# Substitutions in a nanobody modelled against a Novosphingobium DUF3617 protein

The surface considered here, on a DUF3617 family protein from Novosphingobium, is a set of β-strands bordered by short loops and helical segments. A 116-residue nanobody covers it using both its complementarity-determining regions (CDRs) and its framework. All structures and binding effects described are model predictions, not experimental findings.

Target sequence, possibly one domain of the protein: MFFPLFLALAAPAAEVVPEDRMRLEGRCTYNQEVLKHRDDTVLAQCDAVALDDRENDTASIAFDLRSWDVTMLRFQGKMTGPDTMTVRQLTLRNGTRDEATGSCRIFRVEGRVSVVSCLATIRGRAYAANIDVSHNQN

Starting nanobody: EVQLVESGGGLVQAGGSLRLFCAASGFTFSSSHMAWLRQAPGKRREWVALILPDGSTNYADSVKDRFTISRDNAKNTVSLQMNSLKPEDTAIYFCARFEFPIIDLWGQGTQVTVSS

Computed backbone of the complex, before any changes:
């Protein structure tokens, strides 16, 4: 008696990410000039960034450390240009959410996101994140 | 040439006021993120105030409600109005620009000394 077990191959649904939502892998990096500021500016560690530009003029750029399953910094605000977000709120790793002032910028090489960089302050305390995006994203 | 030049520092008695100015040249000032930082003798540099291109501001708790950062895009200047000065405000004050991801341009600083 033969029973052919046919598992329906559900092709993994290609993740349909709207153009205003992206998740990119990379590494937060800082050159020696930037590292001089670690006493006055918190420099986030990260290996991923999530970009989310929602239709109600809200946008979010979150820097994640995926090996720890944690969002290190989440910058929230409004896009003020195609690659610029004005920051109005910052969520810290511990979940503390506070009014913030700053901005983020998206840098592209040949149309692809290459770097995402953010800086914002909460009552004069500065927080920055800069991710170099890996180009092996599929 | 890209430059930031601070002025307006000096000696002032506690409770007094002082206005610092920063003249910017050699870059598109109106789209720039500008700040004042300060460094007291023997201490780390600290953020005092930030101003965005749209005029939004943020202040350190130690100076909030006493200091006001402002910008004049027509004159390419940033200023810091300092009221109710305290001896602990004594420091070298630096004008700074952010060109992501960090501060990439500094002035030479102007000394503010507040006597008790």
């Amino acid at each position: 008696m033969f029973f052919p077990l046919f598992l329906a191959l559900a092709a993994p649904a290609a993740e349909v990410v709207p153009e205003d939502r992206m998740r990119l892998e990379g590494r937060c990096t800082y050159n020696q000039e930037v590292l001089k500021h670690r006493d006055d500016t918190v420099l986030a560690q990260c290996d991923a960034v999530a970009l989310d530009d929602r239709e109600n003029d809200t946008a979010s750029i979150a820097f994640d450390l995926r090996s720890w399953d944690v969002t290190m910094l989440r910058f929230q605000g409004k896009m003020t240009g195609p690659d610029t977000m004005t920051v109005r709120q910052l969520t810290l790793r511990n979940g503390t959410r506070d009014e913030a002032t700053g901005s983020c910028r998206i840098f592209r090489v040949e149309g692809r996101v290459s770097v995402v960089s953010c800086l914002a302050t909460i009552r004069g305390r500065a927080y920055a994140a800069n991710i170099d995006v890996s180009h092996n994203q599929n | 040439e890209v430059q930031l030049v601070e002025s307006g520092g000096g000696l002032v008695q506690a409770g007094g006021s002082l206005r610092l100015f920063c003249a910017a040249s050699g870059f598109t000032f109106s789209s720039s993120h500008m700040a004042w930082l300060r460094q007291a003798p023997g201490k780390r540099r600290e953020w005092v105030a930030l101003i965005l291109p749209d005029g939004s501001t943020n202040y350190a708790d130690s100076v909030k409600d006493r200091f006001t950062i402002s910008r004049d895009n027509a004159k390419n200047t940033v200023s810091l109005q300092m009221n109710s000065l305290k001896p602990e405000d004594t420091a070298i004050y630096f004008c700074a620009r952010f060109e992501f991801p960090i501060i990439d341009l500094w002035g030479q600083g102007t000394q503010v000394t507040v006597s008790s």

Numbering is sequential along each chain and follows no antibody scheme. Every substitution is made in the nanobody, and each design is compared with the parent sequence, meaning the best obtained up to that point.

## H33F, D54L and P101L

Together, H33F, D54L and P101L are a probable large impairment. In the parent, H33 of CDR1 hydrogen-bonds to target S103, D54 of CDR2 forms a salt bridge with target R88, and P101 of CDR3 rests against target V34 and N130. Phenylalanine and leucine cannot supply those polar interactions, and replacing proline may loosen CDR3. The design has no reliable placement, and the individual effects cannot be separated.

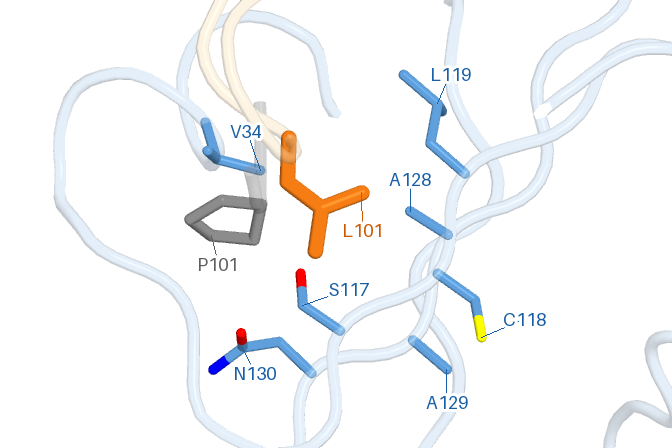
P101L near target V34, L119 and N130, with the old side chain gray, the new one orange and target residues blue. Only one of the repeated predictions is pictured each time, with dashes for its possible hydrogen bonds; only those that persist from model to model count as bonds in the text.

## L50N

The L50N variant is discarded, as it is predicted to bind worse. In CDR2, L50 packs against target T101 and T121, whereas asparagine hydrogen-bonds to T121. Binder H33 also loses target S103, and binder R45 its salt bridge with target D40. Threonines offer methyl groups as well as hydroxyls, and nonpolar packing seems to suit this pair better.

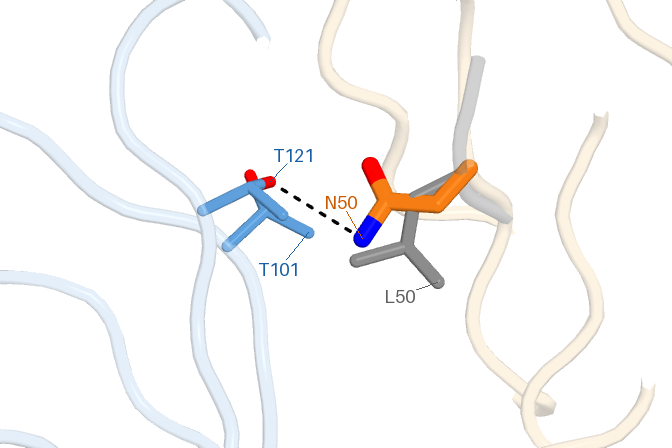
L50N beside target T101 and T121.

## N58E

Against the parent sequence, N58E is predicted to be much weaker. N58 of CDR2 lies against target T101 and T121, hydrogen-bonding to the T121 side chain and the backbone of T121, R123 and G124. Glutamate's added reach and negative charge may combine badly here, although the lack of a dependable model leaves this uncertain.

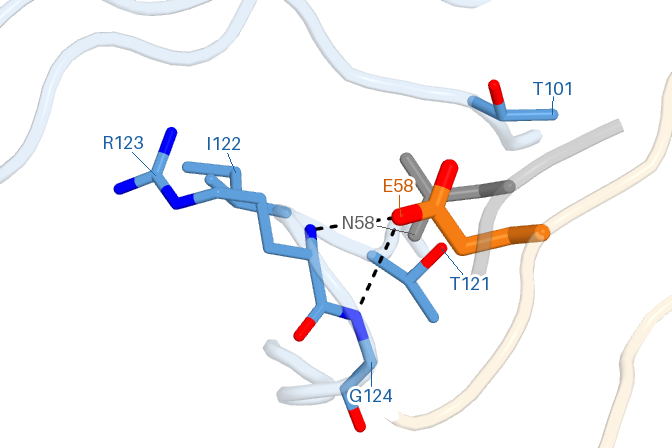
N58E beside target T101, T121, R123 and G124.

## L52T, S56G and P101A

The probable effect of L52T, S56G and P101A is a severe impairment. In the parent's CDR2, L52 covers target T101 and G102, and S56 hydrogen-bonds to target R88. These residues and P101 all become smaller, which may remove both packing and loop rigidity. No convincing complex emerges, and no single substitution can be blamed.

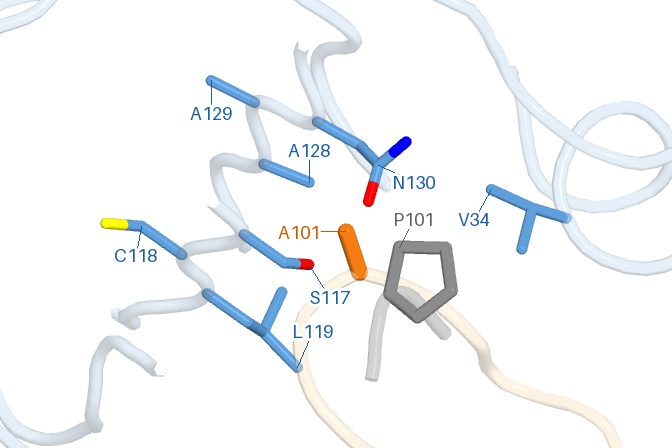
P101A near target V34, L119 and N130.

## F100W

The F100W variant is expected to bind worse and is dropped. F100 of CDR3 lies across target S103, R105, F107, S117 and C118. Tryptophan cannot be placed with confidence, suggesting that its larger ring fits this strand surface poorly.

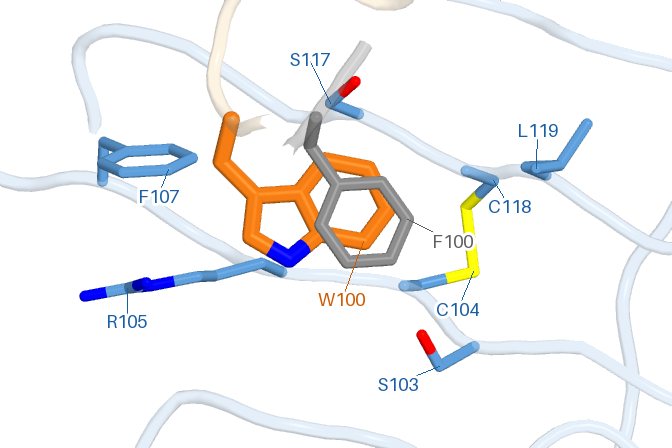
F100W near target S103, R105, F107 and S117.

## T57N

Relative to the parent sequence, T57N is computed to be equivalent and is not adopted. Both residues hydrogen-bond to target T101 through the CDR2 backbone, which plausibly makes the side chain unimportant.

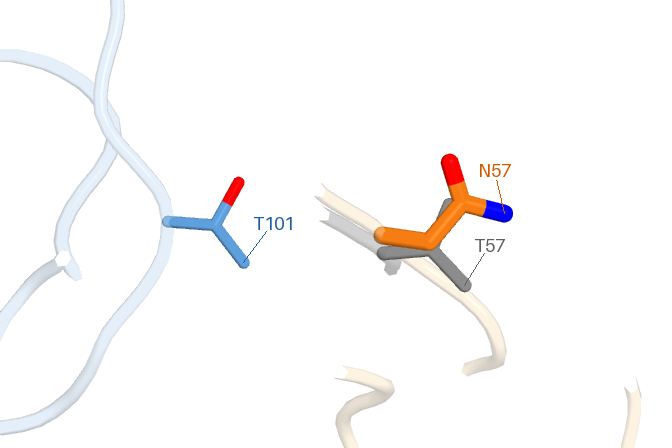
T57N beside target T101.

## T57S

T57S probably has no net effect on binding, and the parent stands. Serine only grazes target T101, so even the backbone hydrogen bond appears dispensable.

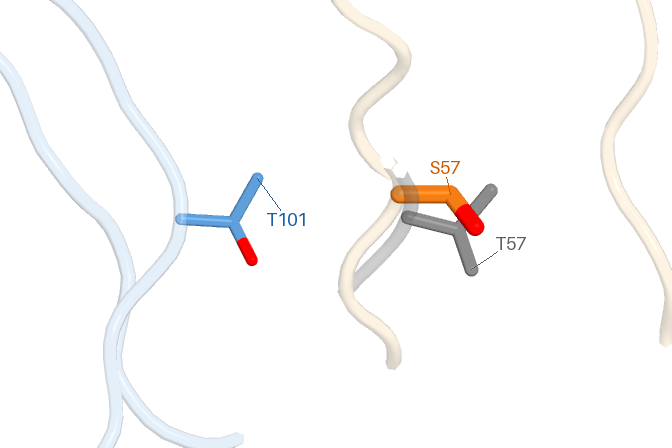
T57S beside target T101.

## N58G

The N58G variant brings neither predicted gain nor loss, and is set aside. Glycine gives up asparagine's hydrogen bonds and scarcely reaches target T101, while binder L50 loses target T121. The contacts do not explain this tolerance, but they caution against assuming that a well-connected residue is essential.

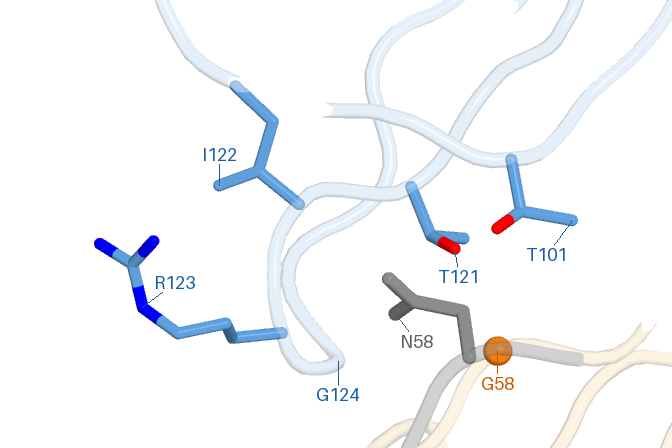
N58G near target T101, T121, R123 and G124.

## D54M, S56K and I102L

Compared with the parent sequence, D54M, S56K and I102L give weaker predicted binding. M54 has no persistent contact, and K56 rests on target T101, so neither engages target R88. In CDR3, L102 keeps isoleucine's contact with target V34 and adds A128. Binder L50 and N58 stop packing on target T121, and binder T57 loses its hydrogen bond. Removing an acid and adding a base near an arginine is a plausible, though not isolated, cause.

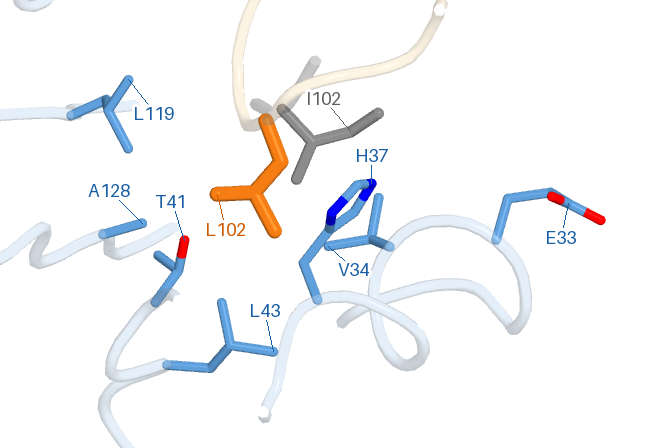
I102L near target V34, H37 and A128.

## P53A

P53A is a probable improvement and becomes the parent sequence. Neither residue at this CDR2 position touches the target consistently, so contacts cannot account for the gain. Releasing proline's backbone constraint may let the neighbouring residues settle more favorably.

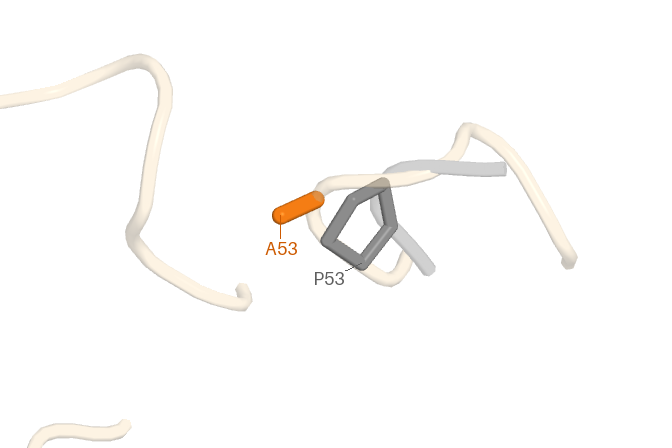
P53A, with no target residue close enough to be drawn.

## L52E, Y59R and I102V

The variant with L52E, Y59R and I102V is rejected, with far worse predicted binding. In the parent, L52 covers target T101 and G102, Y59 of CDR2 makes a backbone-to-backbone hydrogen bond with target G124, and I102 packs against target Y30, V34 and A128. The design finds no trustworthy position. A charge replacing leucine's nonpolar contact may be costly, but either companion could contribute.

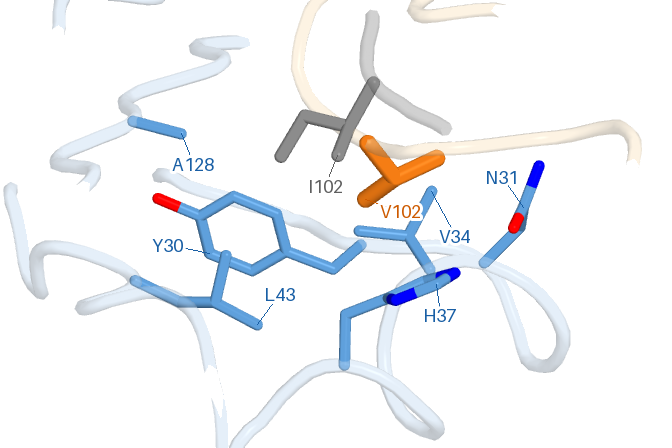
I102V near target Y30, V34 and A128, with the variant laid onto the earlier design's pose.

## F98W

Set against the parent sequence, F98W is predicted to be stronger and is carried forward. Phenylalanine at this CDR3 position touches only target L119, while tryptophan extends over G102 and S103 too. Binder W47 gains target L119, binder I102 trades target A128 for H37, and the backbone of binder I103 hydrogen-bonds to that histidine. In this loop, the broader ring probably covers the strands more fully.

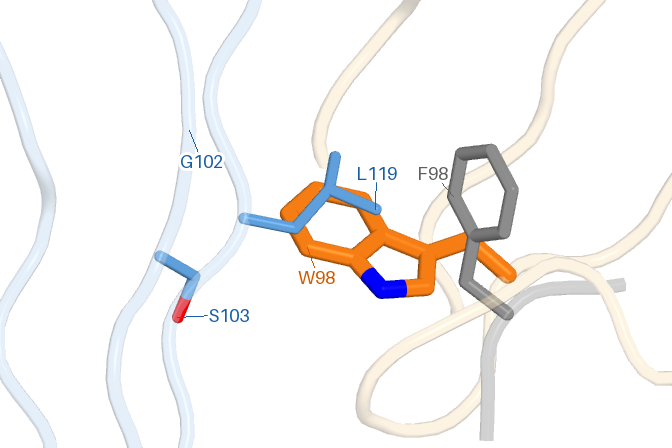
F98W beside target G102, S103 and L119.

## L52H, S56H and W98L

Combining L52H, S56H and W98L probably impairs binding greatly. Histidines replace the leucine over target T101 and G102 and the serine bonded to target R88, while leucine replaces the ring over target G102, S103 and L119. Crowding in CDR2 or lost aromatic packing could be responsible, but there is no credible model to distinguish them.

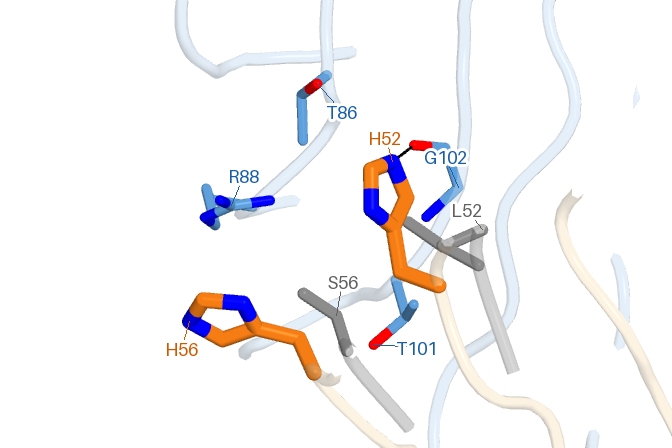
L52H and S56H near target T86, R88, T101 and G102.

## N58D, W98F and F100V

The variant with N58D, W98F and F100V shows no predicted gain or loss, leaving the parent in place. D58 preserves most of asparagine's hydrogen bonds, so negative charge alone seems unlikely to explain the glutamate result. F98 retreats to target L119. V100 keeps target S103 and S117, exchanging C104 and R105 for C118 and L119. Binder P101 gains target S117, while binder Y59 loses its bond to target G124. These changes may offset one another.

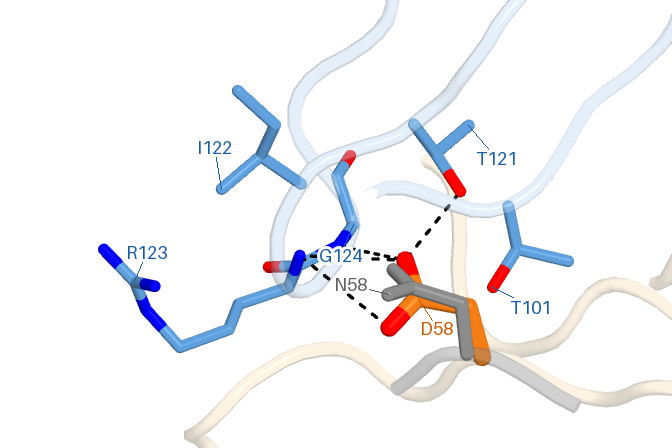
N58D beside target T101, T121, R123 and G124.

## W98F, F100P and I102G

Against the parent sequence, W98F, F100P and I102G are predicted to be stronger, and this design becomes the parent. F98 retains target G102 and L119 but not S103. P100 sits on target S103, S117, C118 and L119, much as valine did. G102 leaves target V34 and H37 and only brushes L119. Binder L50 loses target T121, and binder I103 its bond to target H37.

Because position 98 has reverted, the advantage over the P53A design belongs to F100P and I102G as a pair. Consecutive prolines may stiffen the CDR3 tip, with glycine easing the turn that follows.

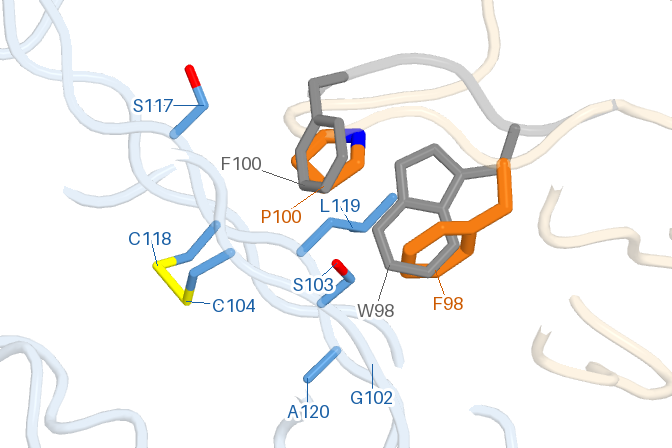
F100P and W98F near target G102, S103, S117, C118 and L119.

## N58R

N58R is probably neutral for binding and is not retained. Arginine leaves target T121, R123 and G124 to lie along E99, A100 and T101, forming a salt bridge with E99 and a hydrogen bond with T101. Binder H33 and L37 gain packing, but binder D54 and D61 lose their salt bridges, binder T57 loses its hydrogen bond, and binder R44 approaches the like charge of target R125. Gains and losses appear to cancel. The nearby target E99 might also explain why a long acid fares poorly here while a long base is tolerated.

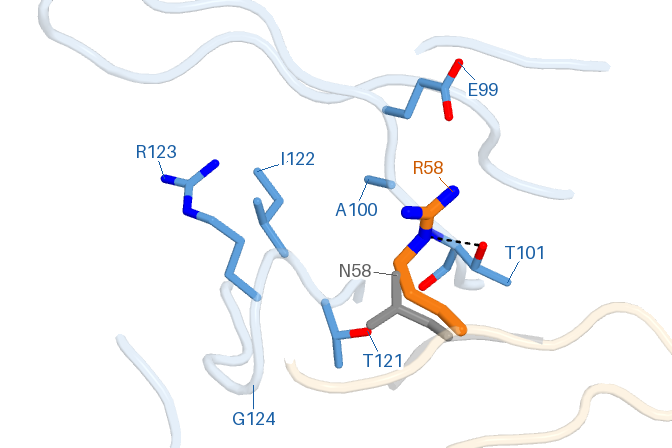
N58R near target E99, A100, T101 and T121.

## The resulting nanobody

The best design carries P53A, F100P and I102G. It has a confidently modelled interface and is predicted to bind far better than the starting nanobody.

Final sequence: EVQLVESGGGLVQAGGSLRLFCAASGFTFSSSHMAWLRQAPGKRREWVALILADGSTNYADSVKDRFTISRDNAKNTVSLQMNSLKPEDTAIYFCARFEPPGIDLWGQGTQVTVSS

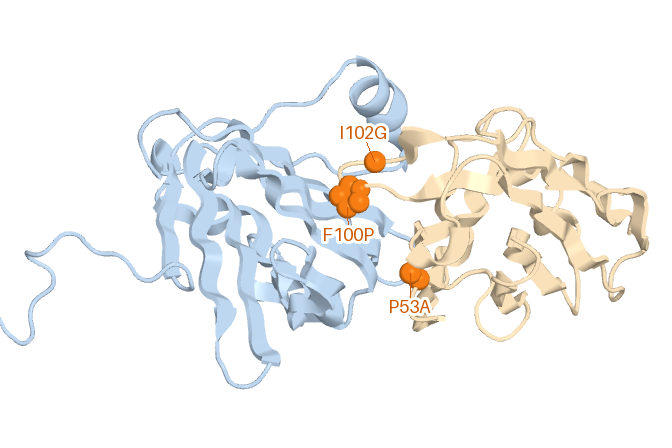
The final complex, with the target pale blue, the binder pale orange and side chains that differ from the start as orange spheres.

## What the target wants from a binder

Over the target's strands, the predictions favor nonpolar packing: binder leucines 50 and 52 around target T101, an aromatic at 98 over target L119, and a compact proline at 100, followed by P101 against target V34 and N130. Glycine at 102 is favored alongside P100, as is alanine at 53. The evidence for L52 and P101 comes only from combined substitutions.

The final model also pairs charges, joining binder R45, D54, D61 and E99 to target D40, R88, R123 and R105, respectively. Framework W47 contacts target D40, T41, L119, T121, G124 and A126. None of these binder residues is tested alone.

Position 57 accepts other small polar residues, and position 58 is permissive despite its hydrogen bonds. The predictions argue against glutamate at 58, asparagine at 50 and tryptophan at 100 and, less certainly, against replacing L52 or removing the binder's partners for target R88.